# Antibody mutations against Parascaris univalens gluconokinase

A helical tyrosine is the landmark of this site on gluconokinase from Parascaris univalens. Near it lie a leucine, a strand histidine, an asparagine-bearing loop and several acidic residues. The binder is an antibody Fv. Every structure and outcome here comes from computer prediction, with nothing measured in a laboratory.

Target sequence: ISCLCFNFAAAEMTVKCIFVMGVSGCGKTTIGKCLADKFVAHFEDADDYHSEANRAKMSRGIALNDEDRYPWLQEVANLGKYSNGRIVIACSALKKNYRQILSAPLDDNYIFVYLNVERTRQVMNNSEFMSRIKRKAS

Starting design: VH: EVQLVESGGGLVQPGGSLRLSCAASGFTISDYSMSWVRQAPGKGLEWVATISDSGDEIYYLDSVKGRFTISRDSSKNTLYLQMNSLRAEDTAVYYCAPENPFTFAYWGQGTLVTVSS VL: DIQMTQSPSSLSASVGDRVTITCKASQNIKMFLAWYQQKPGKAPKTLIYLSRKLHTGVPSRFSGSGSGTDFTLTISSLQPEDFATYFCLQLYSKLLTFGQGTKVEIK

The predicted pose of the binder on its target:
Amino acid sequence: ISCLCFNFAAAEMTVKCIFVMGVSGCGKTTIGKCLADKFVAHFEDADDYHSEANRAKMSRGIALNDEDRYPWLQEVANLGKYSNGRIVIACSALKKNYRQILSAPLDDNYIFVYLNVERTRQVMNNSEFMSRIKRKAS
Amino acid sequence: EVQLVESGGGLVQPGGSLRLSCAASGFTISDYSMSWVRQAPGKGLEWVATISDSGDEIYYLDSVKGRFTISRDSSKNTLYLQMNSLRAEDTAVYYCAPENPFTFAYWGQGTLVTVSS
Amino acid sequence: DIQMTQSPSSLSASVGDRVTITCKASQNIKMFLAWYQQKPGKAPKTLIYLSRKLHTGVPSRFSGSGSGTDFTLTISSLQPEDFATYFCLQLYSKLLTFGQGTKVEIK
């Protein structure tokens, strides 16, 4: 997967935090690392910040609920809040209220980059993919 | 490939001034928060000042506030520390370092400032 | 200001020993702590960031743990090149503070 086709407006190039969002297996980590390299930003994968309890549930095939996710989302939001530089965070939390938790400490200094399998495949097969990616401020 | 070269240290009398420089190569200093950290002979590390990547946020150690000014020149890829009204307790090796962004990933070799009568 | 207190101030150990150094913050700093190693006459070297993440190129015998106020750096089997002074740093506040250092000496 290549991030060579990503095009951002000049204002988007100055945001502190870029969240790369999508379902499991959509290439979030690969695209996130490419974006971090391109923007000279630090990369983190939100999955690294799950509690031991959450990891145990997931290893047993038990789906996480909102109560399981809220402490995790707070840890991930703290990465954006306390970073002393630009940061790219790959995260699979797609619900609107989850995005609100992540962005709340950042005011307007963030963007969300949403990936899906079709757009990720286009990046792999076509250099113009990035012009078609939806980007949203929460 | 990343290099940070501090210079401008030396012997100065109390009340004097010095300007430290940190020439960076292998990266662009305006992409990072940049800090000065000092170490008195035989003592621990002490953070002195930080200038943010945007240049809009500047922070100082309380004991140097009003006497030291951190700045940078992006065209020369160089960080500066202007030190005025120097005191004996400012005697130290001064390091520059970029924040990335949860640590100081790279450090220069430092430049010695000695403030003595 | 956030005070960072390291324990012990110094220790003596032999090659192969397990070494534990602690750092205590005067307030909750979440995970925003880094560890550094410094040898005499040299600049510090980064070991750990975000309390537990190993910096690139650092040997796996180094590990970090803790969150909130209590943090630990562990060297699982001390090597000759590990005799040095170790510092913690909090980066939670914009006003950064180091611990006073822990000197690890050969026994």

H: and L: mark the antibody's heavy and light chains, each numbered sequentially, and residues without a prefix belong to the target. Initially, the light chain covers the tyrosine, Y82, and reaches the acidic pair E44 and D48. CDR-H3 lies against H42, L79, I87 and the N84 loop. Each variant is built on and compared with the baseline, the best design so far.

## L:Y49L and L:L91N

With L:Y49L and L:L91N, the variant ranks far worse. In the baseline, framework residue L:Y49 rests against H42, while L:L91 in CDR-L3 has no steady target contact. Leucine removes a ring beside the histidine, and asparagine puts a polar group where a hydrophobic one may support the loops. The variant cannot be placed confidently, so neither explanation can be checked.

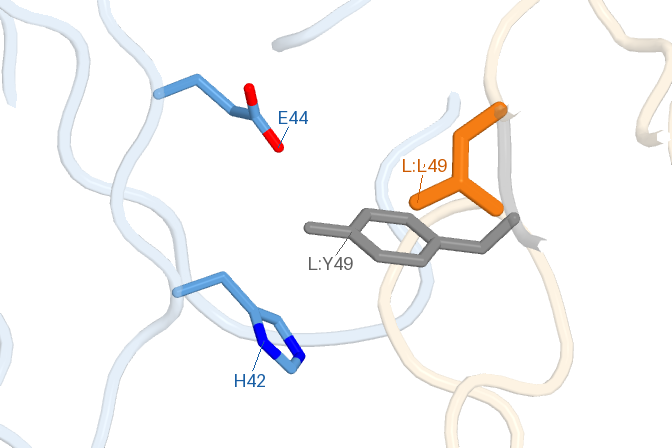
L:Y49L is shown near H42 and E44, with the old side chain gray, the new one orange and target residues blue. Dashes in these pictures mark polar contacts in a single prediction; the text counts only contacts that most of the models share.

## L:Y49F and L:Y92N

Pairing L:Y49F with L:Y92N ranks far worse, leaving no reliable pose. Phenylalanine keeps the ring that meets H42 but drops its hydroxyl. In CDR-L3, L:Y92 both touches and hydrogen-bonds to Y82, and asparagine offers much less nonpolar surface there. That is the larger chemical change, though the hydroxyl of L:Y49 may also matter.

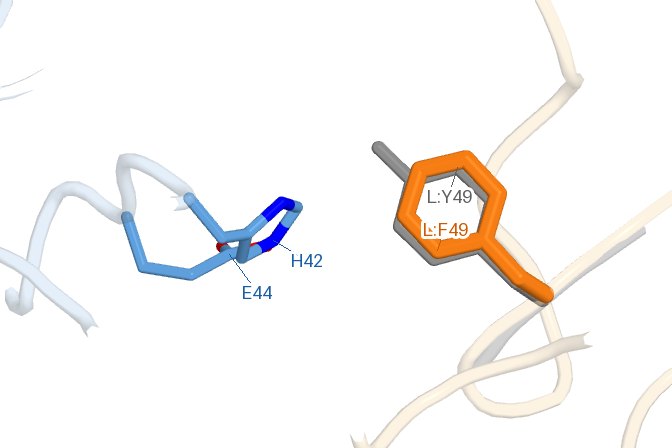
L:Y49F, overlaid on the earlier design's pose, appears with H42 and E44.

## H:Y32R, H:S33T and L:K30F

The combination of H:Y32R, H:S33T and L:K30F ranks far worse. In baseline CDR-H1, H:Y32 touches V40 and H:S33 hydrogen-bonds to the N84 backbone, while L:K30 in CDR-L1 lies along N78 and Y82. A charge beside valine, an extra methyl near N84 or a rigid ring replacing flexible lysine could each disturb the fit. The predicted complex is too uncertain to say which.

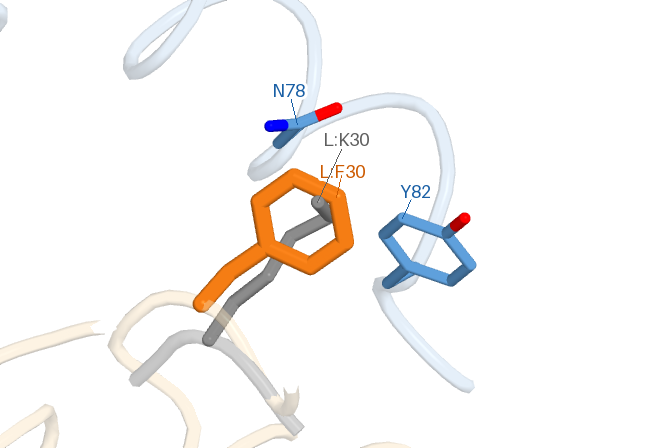
L:K30F is drawn beside N78 and Y82.

## L:L50H and L:K53Y

Changing CDR-L2 through L:L50H and L:K53Y gives a variant that ranks far worse and has no dependable placement. Baseline L:L50 meets L79, leucine against leucine, and L:K53 forms salt bridges with E44 and D48. Histidine makes the first position more polar, and tyrosine removes the charge from the second. Both plausibly spoil a good chemical match.

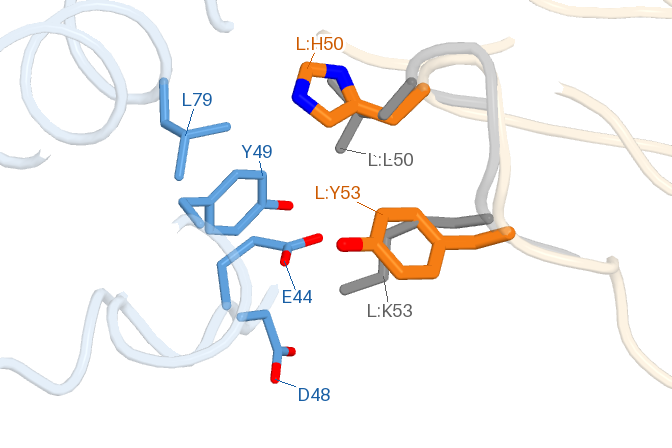
L:K53Y and L:L50H are superimposed on the earlier pose, with E44, D48, Y49 and L79.

## H:A105D and L:Y92I

Together, H:A105D and L:Y92I rank better and become the baseline. L:I92 keeps contact with Y82 but gives up the hydrogen bond, so that bond appears dispensable. A branched hydrocarbon may suit the target's ring well. H:105 in CDR-H3 makes no steady target contact as either residue, but an indirect contribution remains possible.

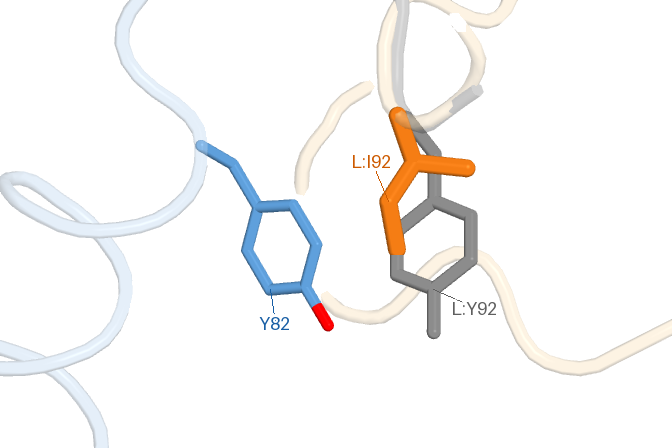
L:Y92I is shown next to Y82.

## H:E99Q, L:K30H and L:M31Y

The variant carrying H:E99Q, L:K30H and L:M31Y ranks better, and all three mutations carry forward. In CDR-H3, neutral H:Q99 retains the hydrogen bond to N84 and also nestles against it. L:H30 keeps contact with Y82 but loses N78.

In CDR-L1, L:Y31 preserves methionine's contacts with target Y49 and L79, and now reaches E75, hydrogen-bonding to its backbone. A ring with a polar tip seems well suited to this mixed surface, although its share of the gain is not isolated.

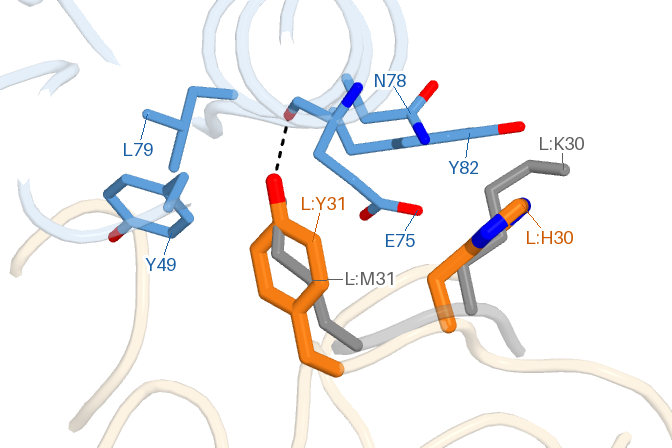
L:M31Y and L:K30H appear with Y49, E75, N78, L79 and Y82.

## H:P101E and H:F102G

Introducing H:P101E and H:F102G into CDR-H3 ranks far worse. Baseline H:P101 fits against H42, S83, N84 and G85, while H:F102 contacts H42, L79, S83 and I87. The mutations trade a rigid proline for a flexible acid and remove the phenyl ring entirely. No convincing pose emerges, probably because the loop loses both shape and hydrophobic bulk.

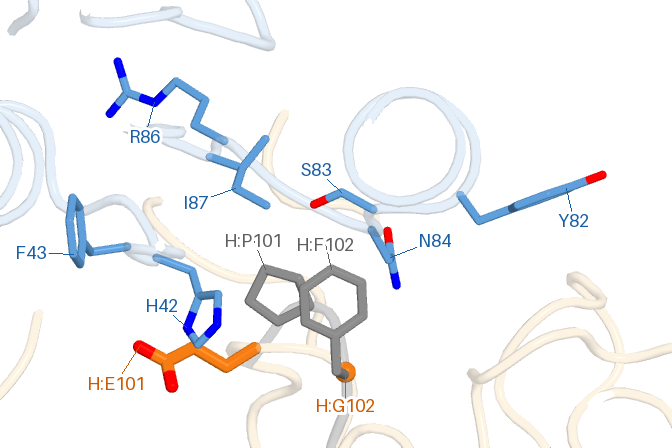
H:P101E and H:F102G are laid over the earlier pose, near H42, F43, Y82, S83, N84, R86 and I87.

## H:Q99R, L:F32V and L:K53L

H:Q99R, L:F32V and L:K53L together rank far worse, and the prediction settles on no clear arrangement. Arginine brings length and charge where glutamine meets N84. Valine shortens the CDR-L1 side chain that covers N78 and Y82. Leucine cannot reproduce the salt bridges from L:K53 to E44 and D48. Any of these could account for the drop.

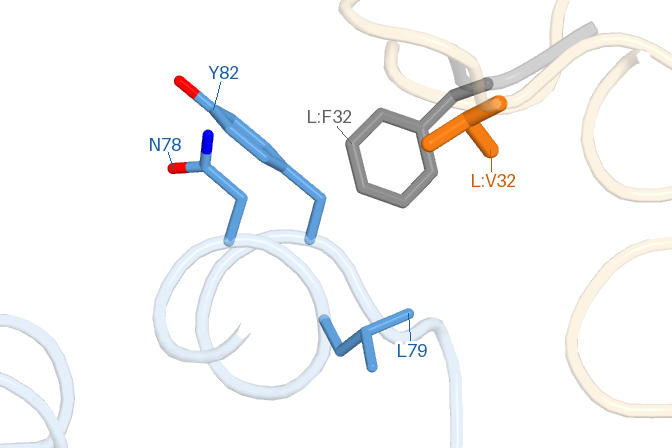
L:F32V is placed on the earlier pose alongside N78, L79 and Y82.

## H:I29F, H:D31V and H:N100S

With H:I29F, H:D31V and H:N100S, the design ranks better and takes over as the baseline. H:V31 touches V40 as aspartate did, but offers a nonpolar partner, while H:Y32 loses its V40 contact. H:29, also in CDR-H1, has no steady target contact before or after.

In CDR-H3, H:S100 just grazes N84, which the asparagine does not steadily touch, and neighboring H:P101 gains a backbone-to-backbone hydrogen bond with N84. The smaller serine may let the loop settle, though the mutations cannot be credited separately.

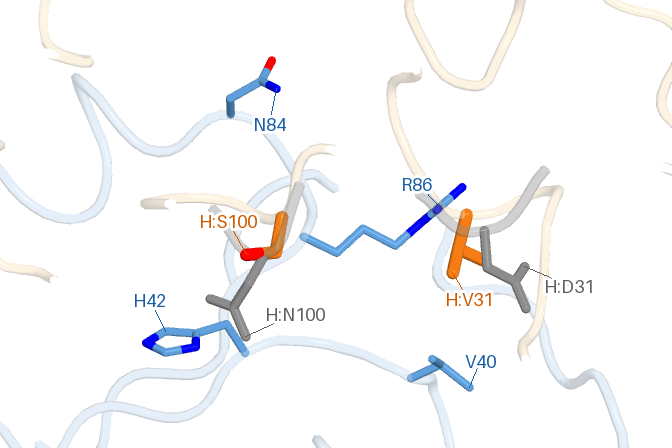
H:D31V and H:N100S are shown with V40, H42, N84 and R86.

## H:Q99G and L:I92A

Trimming side chains with H:Q99G and L:I92A ranks far worse. H:G99 loses glutamine's contact with N84, while L:A92 still touches Y82 and L:H30 closes in on that ring. A baseline salt bridge between H:D53 in CDR-H2 and R86 also disappears. Reduced contact surface and a looser CDR-H3 are plausible causes.

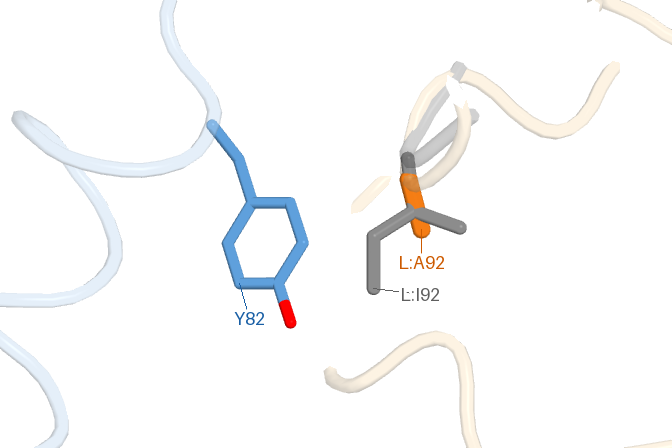
L:I92A is drawn against Y82.

## H:S30R, H:P101I and L:R52E

The set H:S30R, H:P101I and L:R52E ranks far worse, with no trustworthy pose. H:S30 has no steady target contact to lose. Isoleucine is hydrophobic but lacks the proline ring that may shape CDR-H3 for its backbone bond to N84. In CDR-L2, L:R52 hydrogen-bonds to the D48 backbone, so glutamate removes a donor and likely brings negative charge near an acidic patch.

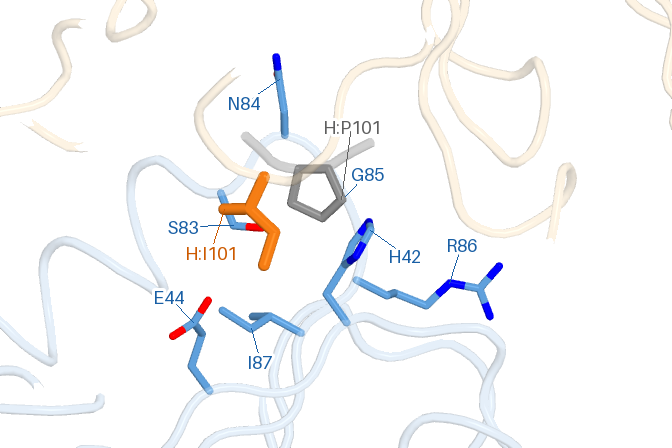
H:P101I appears among H42, E44, S83, N84, G85, R86 and I87.

## H:V31D and L:Y31N

Combining H:V31D with L:Y31N ranks far worse. The restored H:D31 still touches V40, and H:Y32 regains that contact. L:N31, however, only brushes target Y49 and E75, losing both L79 and the hydrogen bond to the E75 backbone. Elsewhere, the H:D53 salt bridge to R86 breaks, and H:P101 stops nestling against N84, though its backbone hydrogen-bonds to that residue. Since earlier baselines tolerate H:D31, the short asparagine is the likelier cause.

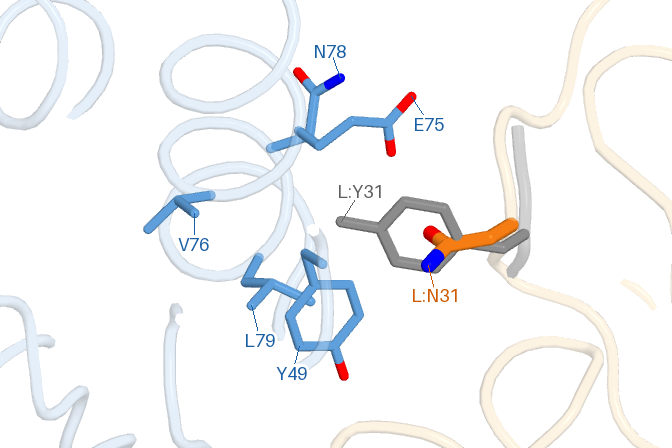
L:Y31N is shown with Y49, E75, V76, N78 and L79.

## L:H30N, L:Y31G and L:L50F

A variant with L:H30N, L:Y31G and L:L50F ranks far worse and cannot be positioned with confidence. Baseline L:H30 is only lightly in touch with N78 and Y82. Glycine removes the whole side chain spanning target Y49, E75 and L79, while phenylalanine enlarges L:50 beside L79. The added ring may crowd that spot or simply fail to replace the lost one.

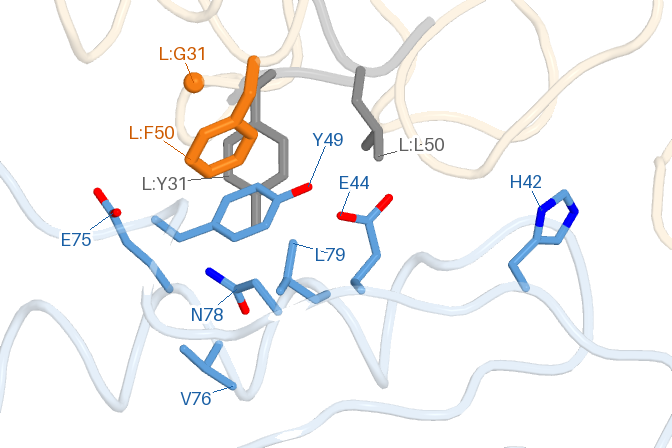
L:Y31G and L:L50F are drawn with H42, E44, Y49, E75, V76, N78 and L79.

## H:S100N, H:F102V and L:F32G

Applying H:S100N, H:F102V and L:F32G ranks far worse. The first restores a residue that earlier baselines tolerate. The others remove the rings flanking L79: H:F102, which also meets H42, S83 and I87, and L:F32, which also meets N78 and Y82. Valine and glycine probably leave too much space unfilled, but there is no reliable pose to confirm it.

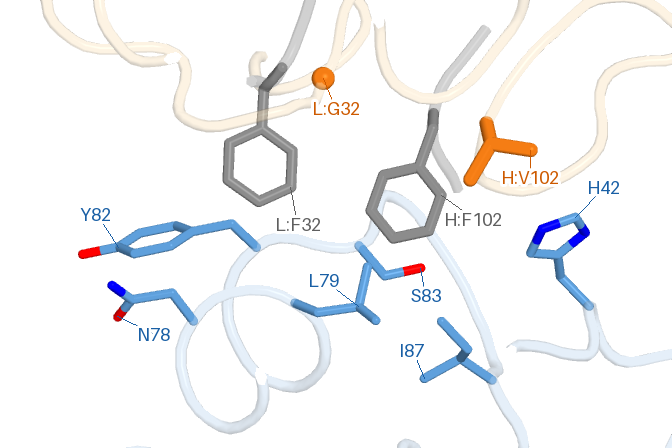
H:F102V and L:F32G appear with H42, N78, L79, Y82, S83 and I87.

## H:S33Y, H:F102L and L:Y31F

H:S33Y, H:F102L and L:Y31F yield a variant that ranks far worse. H:Y33 leans on N84 in place of serine's hydrogen bond. H:L102 touches E44 instead of H42, L79, S83 and I87. L:F31 keeps tyrosine's neighbors but, without a hydroxyl, loses the bond to the E75 backbone.

The H:D53 salt bridge also goes, as do the H:Q99 contact and H:P101 backbone bond with N84. New contacts from L:L50 to target Y49 and from L:K94 to N84 do not compensate. The pattern suggests that the heavy chain shifts on the target.

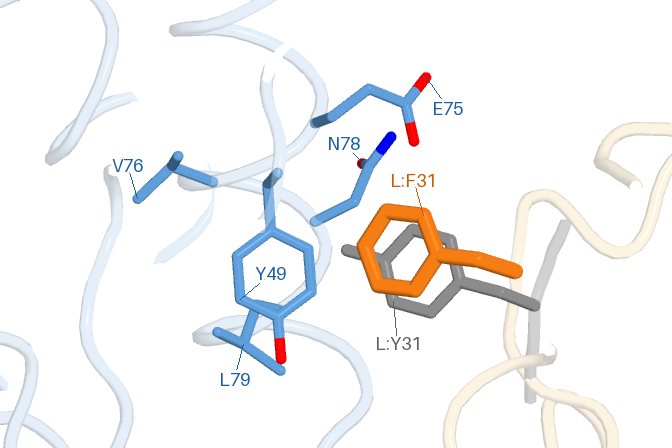
L:Y31F is shown beside Y49, E75, V76, N78 and L79.

## The resulting design and the site's preferences

The best design carries H:I29F, H:D31V, H:E99Q, H:N100S, H:A105D, L:K30H, L:M31Y and L:Y92I. It ranks far better than the start, with a confidently predicted interface.

Final design: VH: EVQLVESGGGLVQPGGSLRLSCAASGFTFSVYSMSWVRQAPGKGLEWVATISDSGDEIYYLDSVKGRFTISRDSSKNTLYLQMNSLRAEDTAVYYCAPQSPFTFDYWGQGTLVTVSS VL: DIQMTQSPSSLSASVGDRVTITCKASQNIHYFLAWYQQKPGKAPKTLIYLSRKLHTGVPSRFSGSGSGTDFTLTISSLQPEDFATYFCLQLISKLLTFGQGTKVEIK

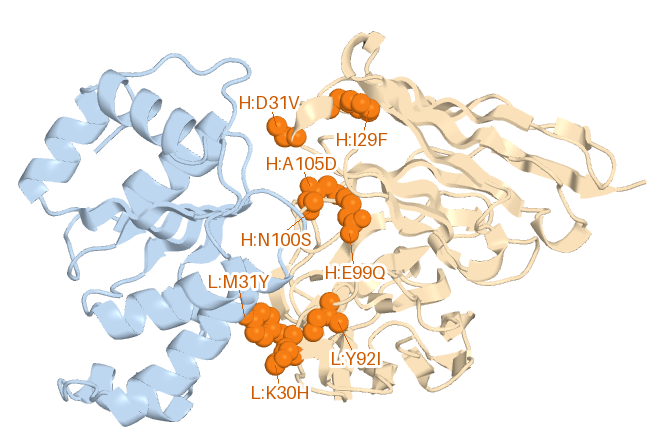
The whole final complex shows the target in pale blue, the binder in pale orange and side chains that differ from the start as orange spheres.

Because every variant combines mutations, preferences at single positions remain inferences. The predictions favor a hydrophobic center around L79, with phenylalanines at H:102 and L:32 and leucine at L:50. They favor tyrosine at L:31, which can cover target Y49 and L79 while bonding to the E75 backbone, and tyrosine at L:49 against H42. Isoleucine at L:92 suits Y82, and valine at H:31 suits V40.

At the N84 loop, the favored arrangement is proline at H:101, glutamine at H:99 and small serines at H:33 and H:100. Complementary charges line the edges, with L:K53 and L:R52 toward the E44 and D48 patch and H:D53 toward R86. The predictions argue against shrinking the central aromatic side chains, replacing the CDR-H3 proline, or removing positive charge from CDR-L2.